User: The target is an immunity protein from Gammaproteobacteria: MANMKEVIQNETLEDVLTVFALTSDYKQLDRLYTYSNFDVISSGELFAKYNELFHKGILEDKNGTVVKGTNWVAPKFVTDKKYGF
The starting binder is an antibody Fv: VH: EVQLLESGGGLVQPGGSLRLSCAASGFTFDDDLMSWVRQAPGKGLEWVSSILEPQNKIYYADSVKGRFTISRDNSKNTLYLQMNSLRAEDTAVYYCARLGLYFSDTPNDDEVWGQGTTVTVSS VL: QAVLTQPASLSASPGASASLTCTLRSGIDVGNHIIYWYQQKPGSPPQYLLRYAPDLIKQQGSGVPSRFSGSKDASANAGILLISGLQSEDEADYYCMIGHKNKGVFGGGTKLTVL

Predicted starting complex, target first:
Amino acid sequence: MANMKEVIQNETLEDVLTVFALTSDYKQLDRLYTYSNFDVISSGELFAKYNELFHKGILEDKNGTVVKGTNWVAPKFVTDKKYGF
Amino acid sequence: EVQLLESGGGLVQPGGSLRLSCAASGFTFDDDLMSWVRQAPGKGLEWVSSILEPQNKIYYADSVKGRFTISRDNSKNTLYLQMNSLRAEDTAVYYCARLGLYFSDTPNDDEVWGQGTTVTVSS
Amino acid sequence: QAVLTQPASLSASPGASASLTCTLRSGIDVGNHIIYWYQQKPGSPPQYLLRYAPDLIKQQGSGVPSRFSGSKDASANAGILLISGLQSEDEADYYCMIGHKNKGVFGGGTKLTVL
């Protein structure tokens, strides 16, 4: 089971969303940040960055499911296997 | 059945202090974002302060920072606003509210507003 | 410059529609914010109506009629509250709100008169 709190605290918002928006819906991400780094919520950055990743083609909505977009690239913490995944 | 009830308003001279209270019933404070919002006579709404315990996140409007202190006592299910160095511009009805300043991950959370308590700052 | 700008007043006839705008300051993109809307009648606290963020988030307050709806106009950098089928009880002050830089920010409010 991945330690989401550790990842959220150590990695950029963009990199976290690039990976975890594929397996967690927006409400789950909002809740995780609410309890781990509320400043991301209160600043409006979570929603703004989430929308930006769709606009950039990093994420895509396919019939209500979030999938990798054509511009998706694995963040470094994934390619380095920093958290064992 | 969910209610917020403010108290502690009154008439005070400039430079004085007041402490506002907001008692919650029908729900208990947990990870709720609790807020104070004020409305000067004949004017619009102005957000004043919010608190999110247990992360120790407290936010203030620039107009009150350094003079007002938000706090809460979960054992009494009560939100507070300590107001110091009061000015005429602080004259308003003060509302206690459970606000959603962002998309809430808590299902079924409608906002809850109290009836307000009036603060008048006048010589 | 105000973060949110609303027209001070708006009049419309019963049965018509009213479109209340909430314009964000230049440099703040409406596409990146959830827009909250409130109704306030004289002598009463504000009442939450709805929040709107297109594409992902639409939520209406409990007991708010479906004739109230939210939208955004990206070309005008504005949130919009649409009230269709206006009734006399819709006469009220209407406020928009966003979260911005760790603060809540209200618009100045629009007084809607139903003639």
Where is the site?

Model: It is a mostly helical surface, running roughly from target Y26 to G64 and mixing aromatic, polar and charged residues. Numbering is sequential along each chain, with antibody residues marked heavy or light. All structures and outcomes here are computed, not measured.

User: Quick sanity check on light N32H/N102G, in CDR-L1 and CDR-L3: gain, loss, or wash?

Model: The starting design has no reliable pose, so neither asparagine has known contacts. The prediction is a loss. The variant cannot be placed reliably either, leaving the cause unclear, and the start remains the incumbent.

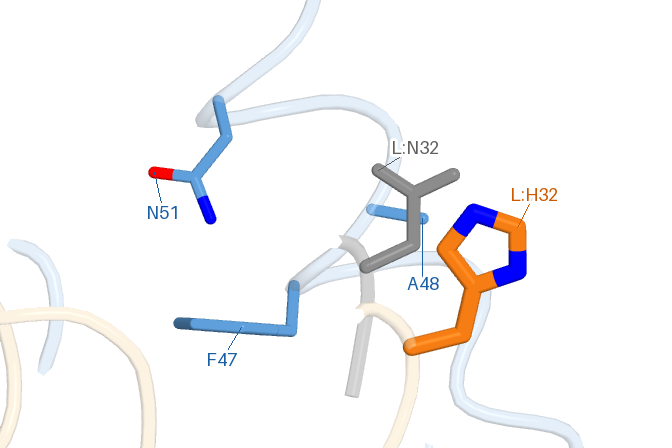
Light N32H is shown with target F47, A48 and N51, with the old side chain gray, the new one orange and target residues blue. In every panel, a dashed line is a polar contact in that particular model; the text follows the consensus of the predictions, so the two can differ.

User: Is binding enhanced by heavy L33T, in CDR-H1?

Model: The leucine's partners are unknown at this stage. No, predicted binding is diminished. Threonine is smaller and more polar, but the pose is still too uncertain to say whether that matters.

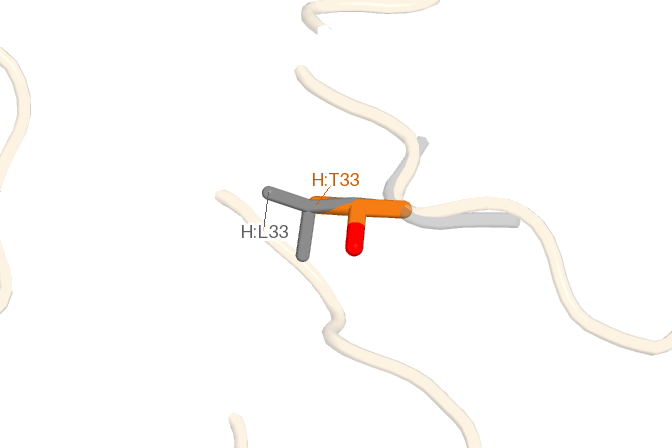
Heavy L33T is shown with the old binder laid onto the new pose and no target residue near enough to draw.

User: What is the expected effect of light L56S, in CDR-L2?

Model: This leucine also has no assignable contacts. The swap is expected to have essentially no effect. The binder still finds no settled position, and the incumbent stays.

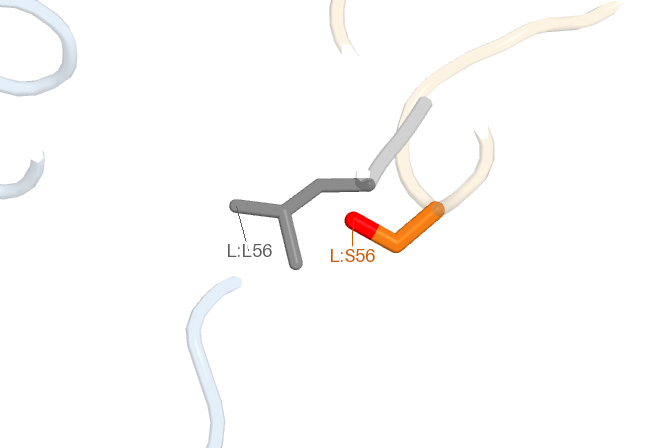
Light L56S is shown with the old binder overlaid on the new pose and no target residue within drawing range.

User: Determine whether binding rises after heavy Y102D/F103E, in CDR-H3.

Model: Neither ring has a defined partner yet. No, predicted binding falls. Two acids replace two aromatics, but without a trustworthy pose, contacts cannot explain the result.

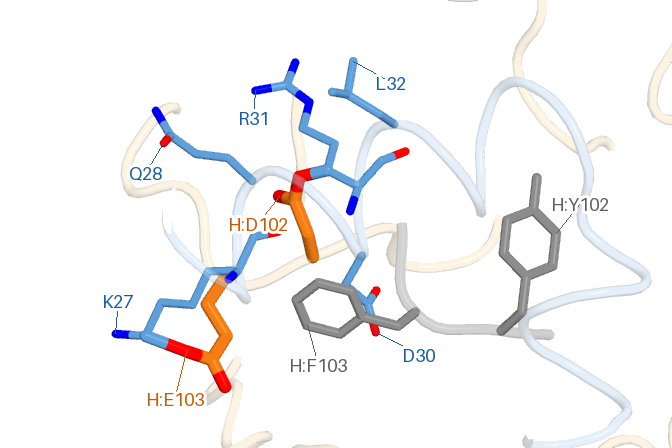
Heavy Y102D/F103E is shown with target K27, D30 and R31, with the old binder overlaid on the new pose.

User: Heavy S104T with light L56R: gain, loss, or wash?

Model: The old residues again have no dependable contacts. This is a predicted gain, and the pair becomes the incumbent. A credible pose emerges, with light R56 lying against target Y50 and F54 and forming a salt bridge to target D61. Heavy T104 only grazes target K27 and D30. Arginine's long chain suits aromatic neighbors while its tip reaches the acid, so it plausibly anchors the pose, though this round does not separate the swaps.

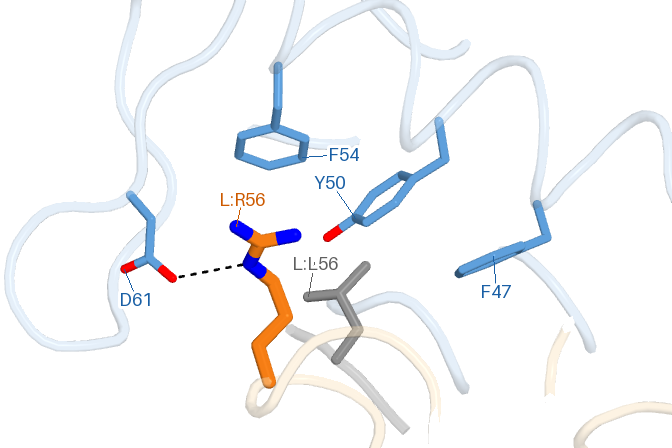
Light L56R is shown with target F47, Y50, F54 and D61.

User: Is binding enhanced by heavy L52F? That CDR-H2 leucine rests against target F38.

Model: Yes, it is predicted to be enhanced, and the swap is kept. Heavy F52 retains target F38 and also reaches T34 and Y35. As the only change, it earns the credit, probably because a broad ring covers this aromatic patch better than leucine does.

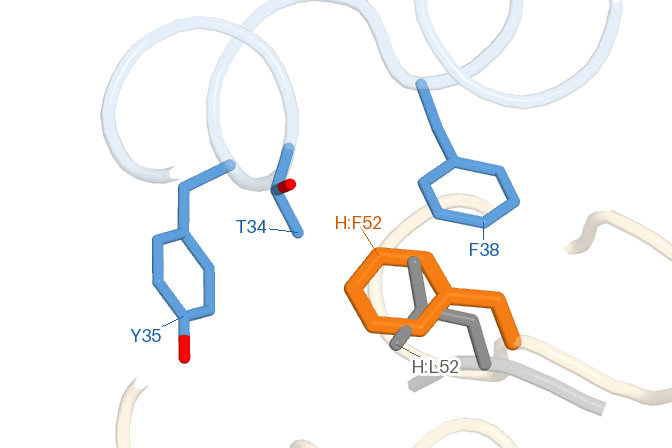
Heavy L52F is shown with target T34, Y35 and F38.

User: What should I expect from light H33A/R56G? Light H33 skims target F47, while light R56 contacts target Y50 and F54 and pairs with D61.

Model: The pair is expected to diminish binding. Light A33 still skims target F47, but light G56 merely brushes target K27, and the D61 bridge is gone. Heavy Q55, F103 and D109 also lose interactions with target Y35, D30 and K27, respectively. Removing the arginine may shift the whole interface, although the alanine could contribute.

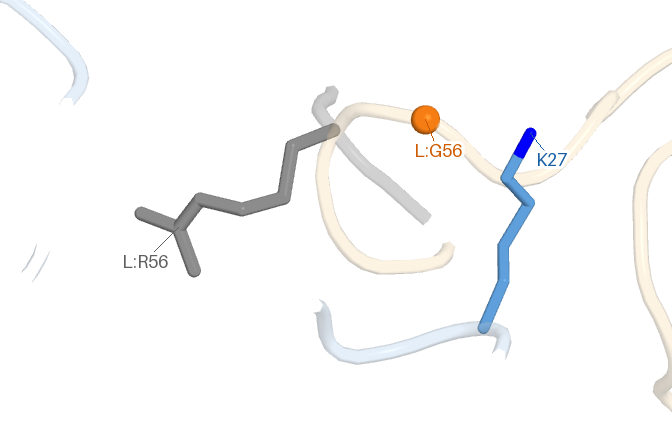
Light R56G is shown with target K27, with the old binder overlaid on the new pose.

User: Does binding rise after heavy F52R/F103I? Heavy F52 covers target T34, Y35 and F38, and heavy F103 meets target Y26 and D30.

Model: No, predicted binding falls sharply, and the pose is no longer reliable. A charge at the aromatic patch and a smaller side chain beside target Y26 could each disrupt packing, but the blame cannot be divided.

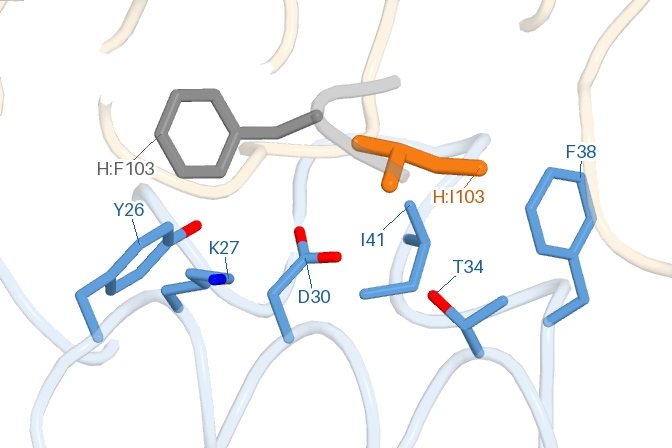
Heavy F103I is shown with target Y26, K27, D30, T34, F38 and I41.

User: Gain, loss, or wash for heavy K57R with light N32D? The lysine lies against target F38 and forms a salt bridge with D39, and the asparagine grazes target F47 and N51.

Model: A predicted loss. Heavy R57 keeps both interactions and light D32 meets target A48, but heavy Q55 loses its hydrogen bond to the target T34 backbone. The bulkier arginine may disturb its CDR-H2 neighbor.

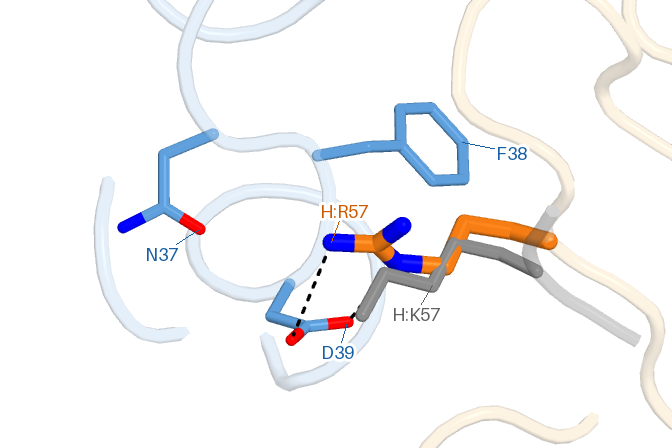
Heavy K57R is shown with target N37, F38 and D39.

User: Is binding enhanced when heavy K57R comes with light I34M instead? The lysine has those same partners, and the isoleucine sits against target F47.

Model: No, modelled binding is diminished. Heavy R57 keeps target F38 and D39, light M34 reaches target Y26 as well as F47, and heavy D31 gains a hydrogen bond to target Y35. Yet heavy Q55 again loses its bond to target T34. The repetition points toward the arginine, though it is never tested alone.

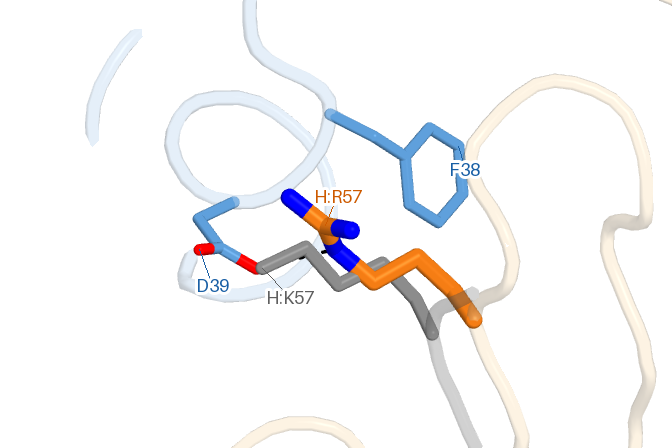
Heavy K57R is shown with target F38 and D39.

User: What is the expected effect of heavy L101V with light P54N? The leucine has no consistent target contact, and the proline leans on target F47.

Model: They are expected to enhance binding, and both join the incumbent. The contacts do not explain why. Heavy V101 still lacks a steady partner, and light N54 only brushes target F47. Heavy F103 loses its packing against target D30, heavy D109 its salt bridge to target K27, and light R56 its contact with target F54.

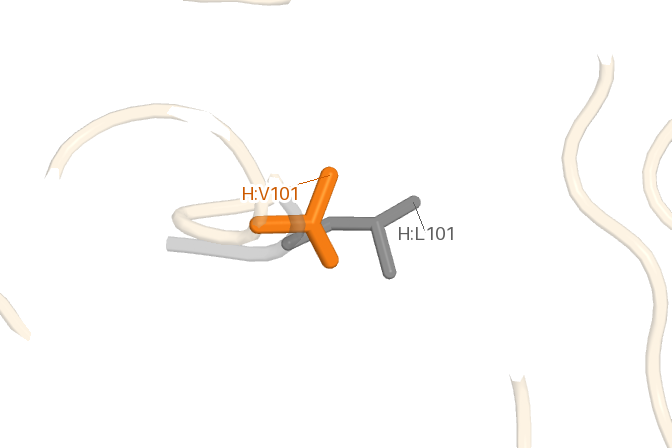
Heavy L101V is shown with no target residue near enough to draw.

User: Determine whether binding rises after heavy Y102G with light G99H. The tyrosine just reaches target D30 and T34, and the CDR-L3 glycine grazes target S43.

Model: Yes, predicted binding rises greatly, and both swaps are kept. Their own contacts are faint: heavy G102 with target D30, and light H99 with target S42, S43 and G44. Nearby, however, heavy V101 now nestles against target I41. Light N102 gains hydrogen bonds to the backbone of target D39 and S42 while giving up one to S43, and light I57 leaves target F47. The benefit probably comes from letting the CDR3 loops settle differently, with neither swap isolated as the cause.

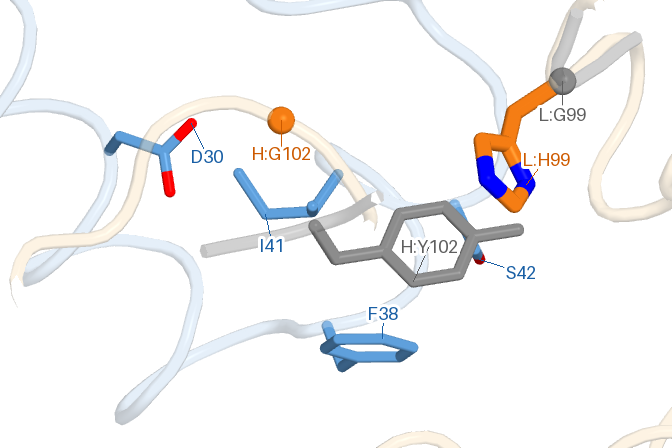
Heavy Y102G and light G99H are shown with target D30, F38, I41 and S42.

User: Quick check on heavy Q55I with light K103T. The glutamine hydrogen-bonds to the backbone of target T34, Y35 and F38 and lies against N37 and F38, while the lysine skims target S42. Gain, loss, or wash?

Model: A computed loss. Heavy I55 keeps only its packing with target F38, and heavy K57 loses packing with target D39. Light T103 still skims target S42. Isoleucine's side chain cannot hydrogen-bond, which is the likeliest cost.

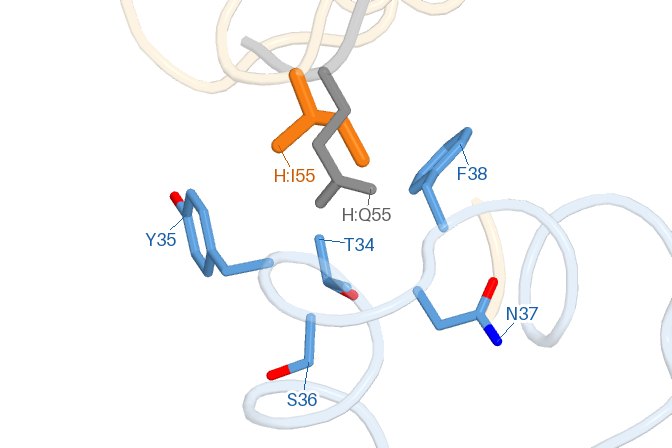
Heavy Q55I is shown with target T34, Y35, S36, N37 and F38.

User: Is binding enhanced by light K101F/N102P? Light K101 shares a backbone hydrogen bond with target S43, and light N102 bonds to target D39 and S42.

Model: No, it is predicted to be diminished. Light F101 hardly reaches target S43, light P102 has no lasting contact, and heavy K57 slips off target F38. Proline lacks a backbone NH and restricts loop shape, so it plausibly breaks this polar network.

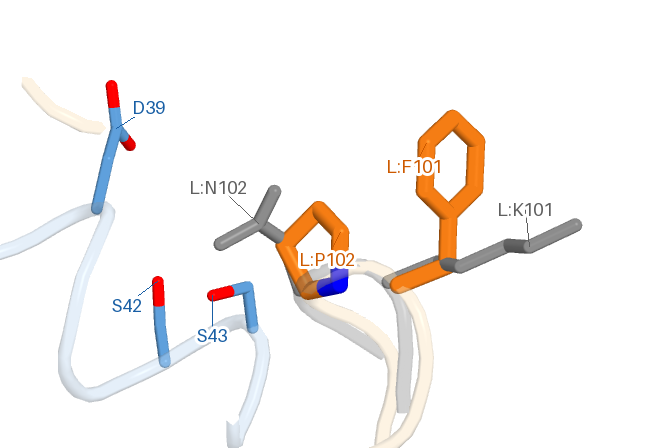
Light K101F/N102P is shown with target D39, S42 and S43.

User: Briefly, what should light A53G/R56L do? The alanine touches target F47, and the arginine now lies against target D61 and G64, keeping its salt bridge.

Model: It is expected to diminish binding. Light G53 and L56 only graze target F47 and D61, respectively. Light I57 regains target F47, but light N32 loses a hydrogen bond to target N51. As in the light R56G round, the missing positive charge is a likely cause, though again a second swap is involved.

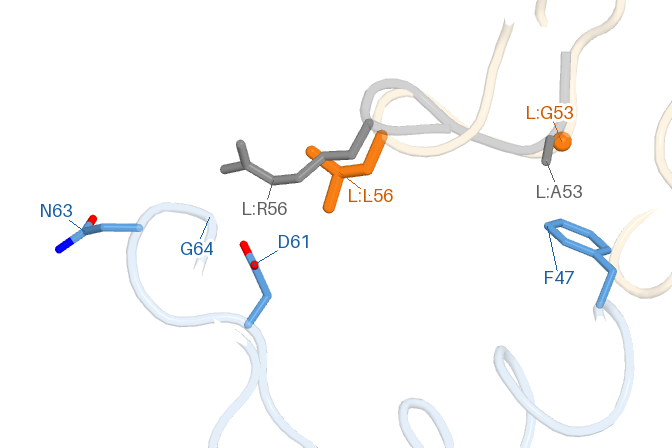
Light A53G/R56L is shown with target F47, D61, N63 and G64.

User: Does binding rise after heavy Q55Y with light I57S? The glutamine holds the backbone of target T34, Y35 and F38, and the isoleucine rests against target Y26 and Y50.

Model: No, predicted binding falls steeply. Heavy Y55 touches and bonds to target Y35 alone, light S57 just brushes target Y26, and heavy D31 loses its hydrogen bond to target Y35. Weakening a polar anchor and a hydrophobic contact together may explain the size of the drop.

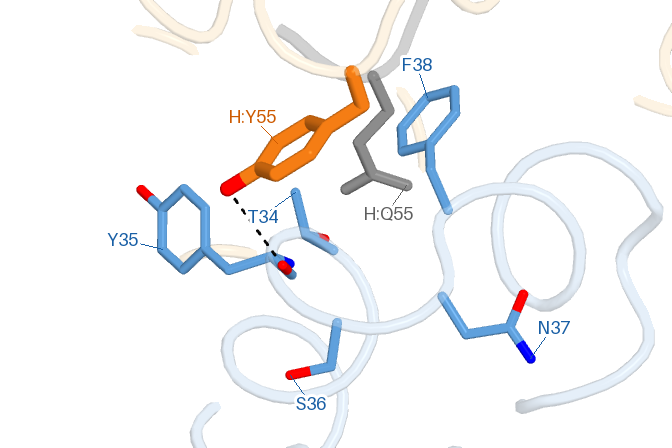
Heavy Q55Y is shown with target T34, Y35, S36, N37 and F38.

User: Heavy K57N/D105E: gain, loss, or wash? The lysine touches target F38 and pairs with D39, and the aspartate touches target K27 and pairs with R31.

Model: A predicted wash, so the incumbent stays. Heavy N57 keeps target F38 and hydrogen-bonds to D39. Heavy E105 keeps target K27 and a backbone hydrogen bond to R31, but approaches the like charge of target D25. Both salt bridges vanish, suggesting that they are dispensable when hydrogen bonds and packing remain.

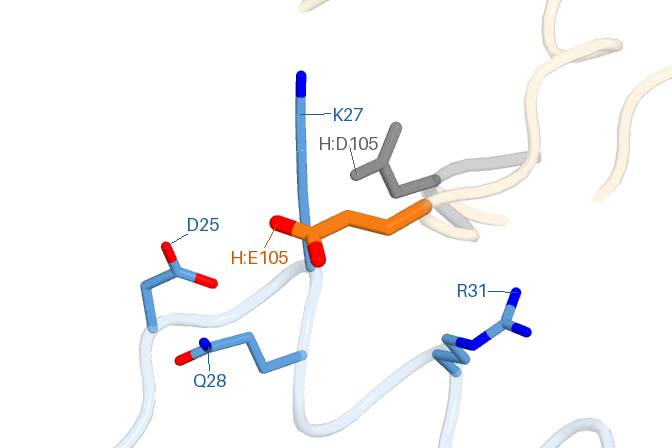
Heavy D105E is shown with target D25, K27, Q28 and R31.

User: Which design comes out best overall?

Model: The one carrying heavy L52F/L101V/Y102G/S104T and light P54N/L56R/G99H. It has a confidently modelled interface and is predicted to bind far better than the start.

Its sequence is: VH: EVQLLESGGGLVQPGGSLRLSCAASGFTFDDDLMSWVRQAPGKGLEWVSSIFEPQNKIYYADSVKGRFTISRDNSKNTLYLQMNSLRAEDTAVYYCARLGVGFTDTPNDDEVWGQGTTVTVSS VL: QAVLTQPASLSASPGASASLTCTLRSGIDVGNHIIYWYQQKPGSPPQYLLRYANDRIKQQGSGVPSRFSGSKDASANAGILLISGLQSEDEADYYCMIHHKNKGVFGGGTKLTVL

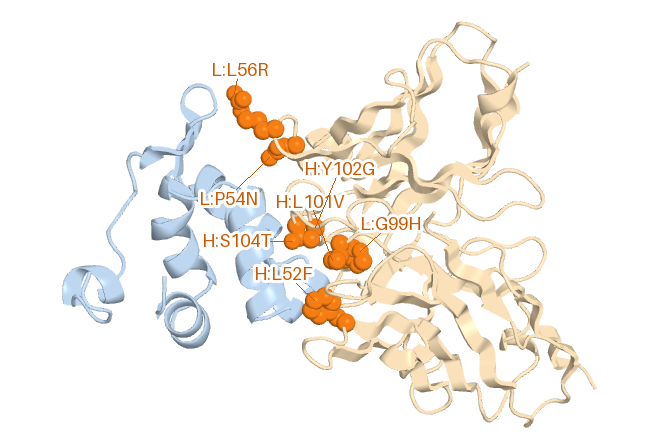
The whole final complex is shown with the target pale blue, the binder pale orange and side chains that differ from the start as orange spheres.

User: What does this target want from a binder?

Model: Around target T34, Y35 and F38, the predictions favor an aromatic ring at heavy 52, the only gain traced to a single swap, and glutamine at heavy 55 to bond with the target backbone. Heavy D31, L33, Y59 and V101 complete that patch. They also favor arginine at light 56 facing target D61, and hydrophobic side chains at heavy 103 and light 34, 53 and 57 against target Y26, F47 and Y50.

Near target D39 and S42, they favor a hydrogen-bonding asparagine at light 102, apparently helped by the combination of heavy G102 and light H99. Heavy 57 and 105 seem to tolerate some polar substitutions, although both designs with heavy R57 fare worse.

With the caution that the evidence comes from paired swaps, the predictions argue against a charge at heavy 52, a hydrophobic or aromatic residue at heavy 55, an uncharged residue at light 56, serine at light 57 and proline at light 102.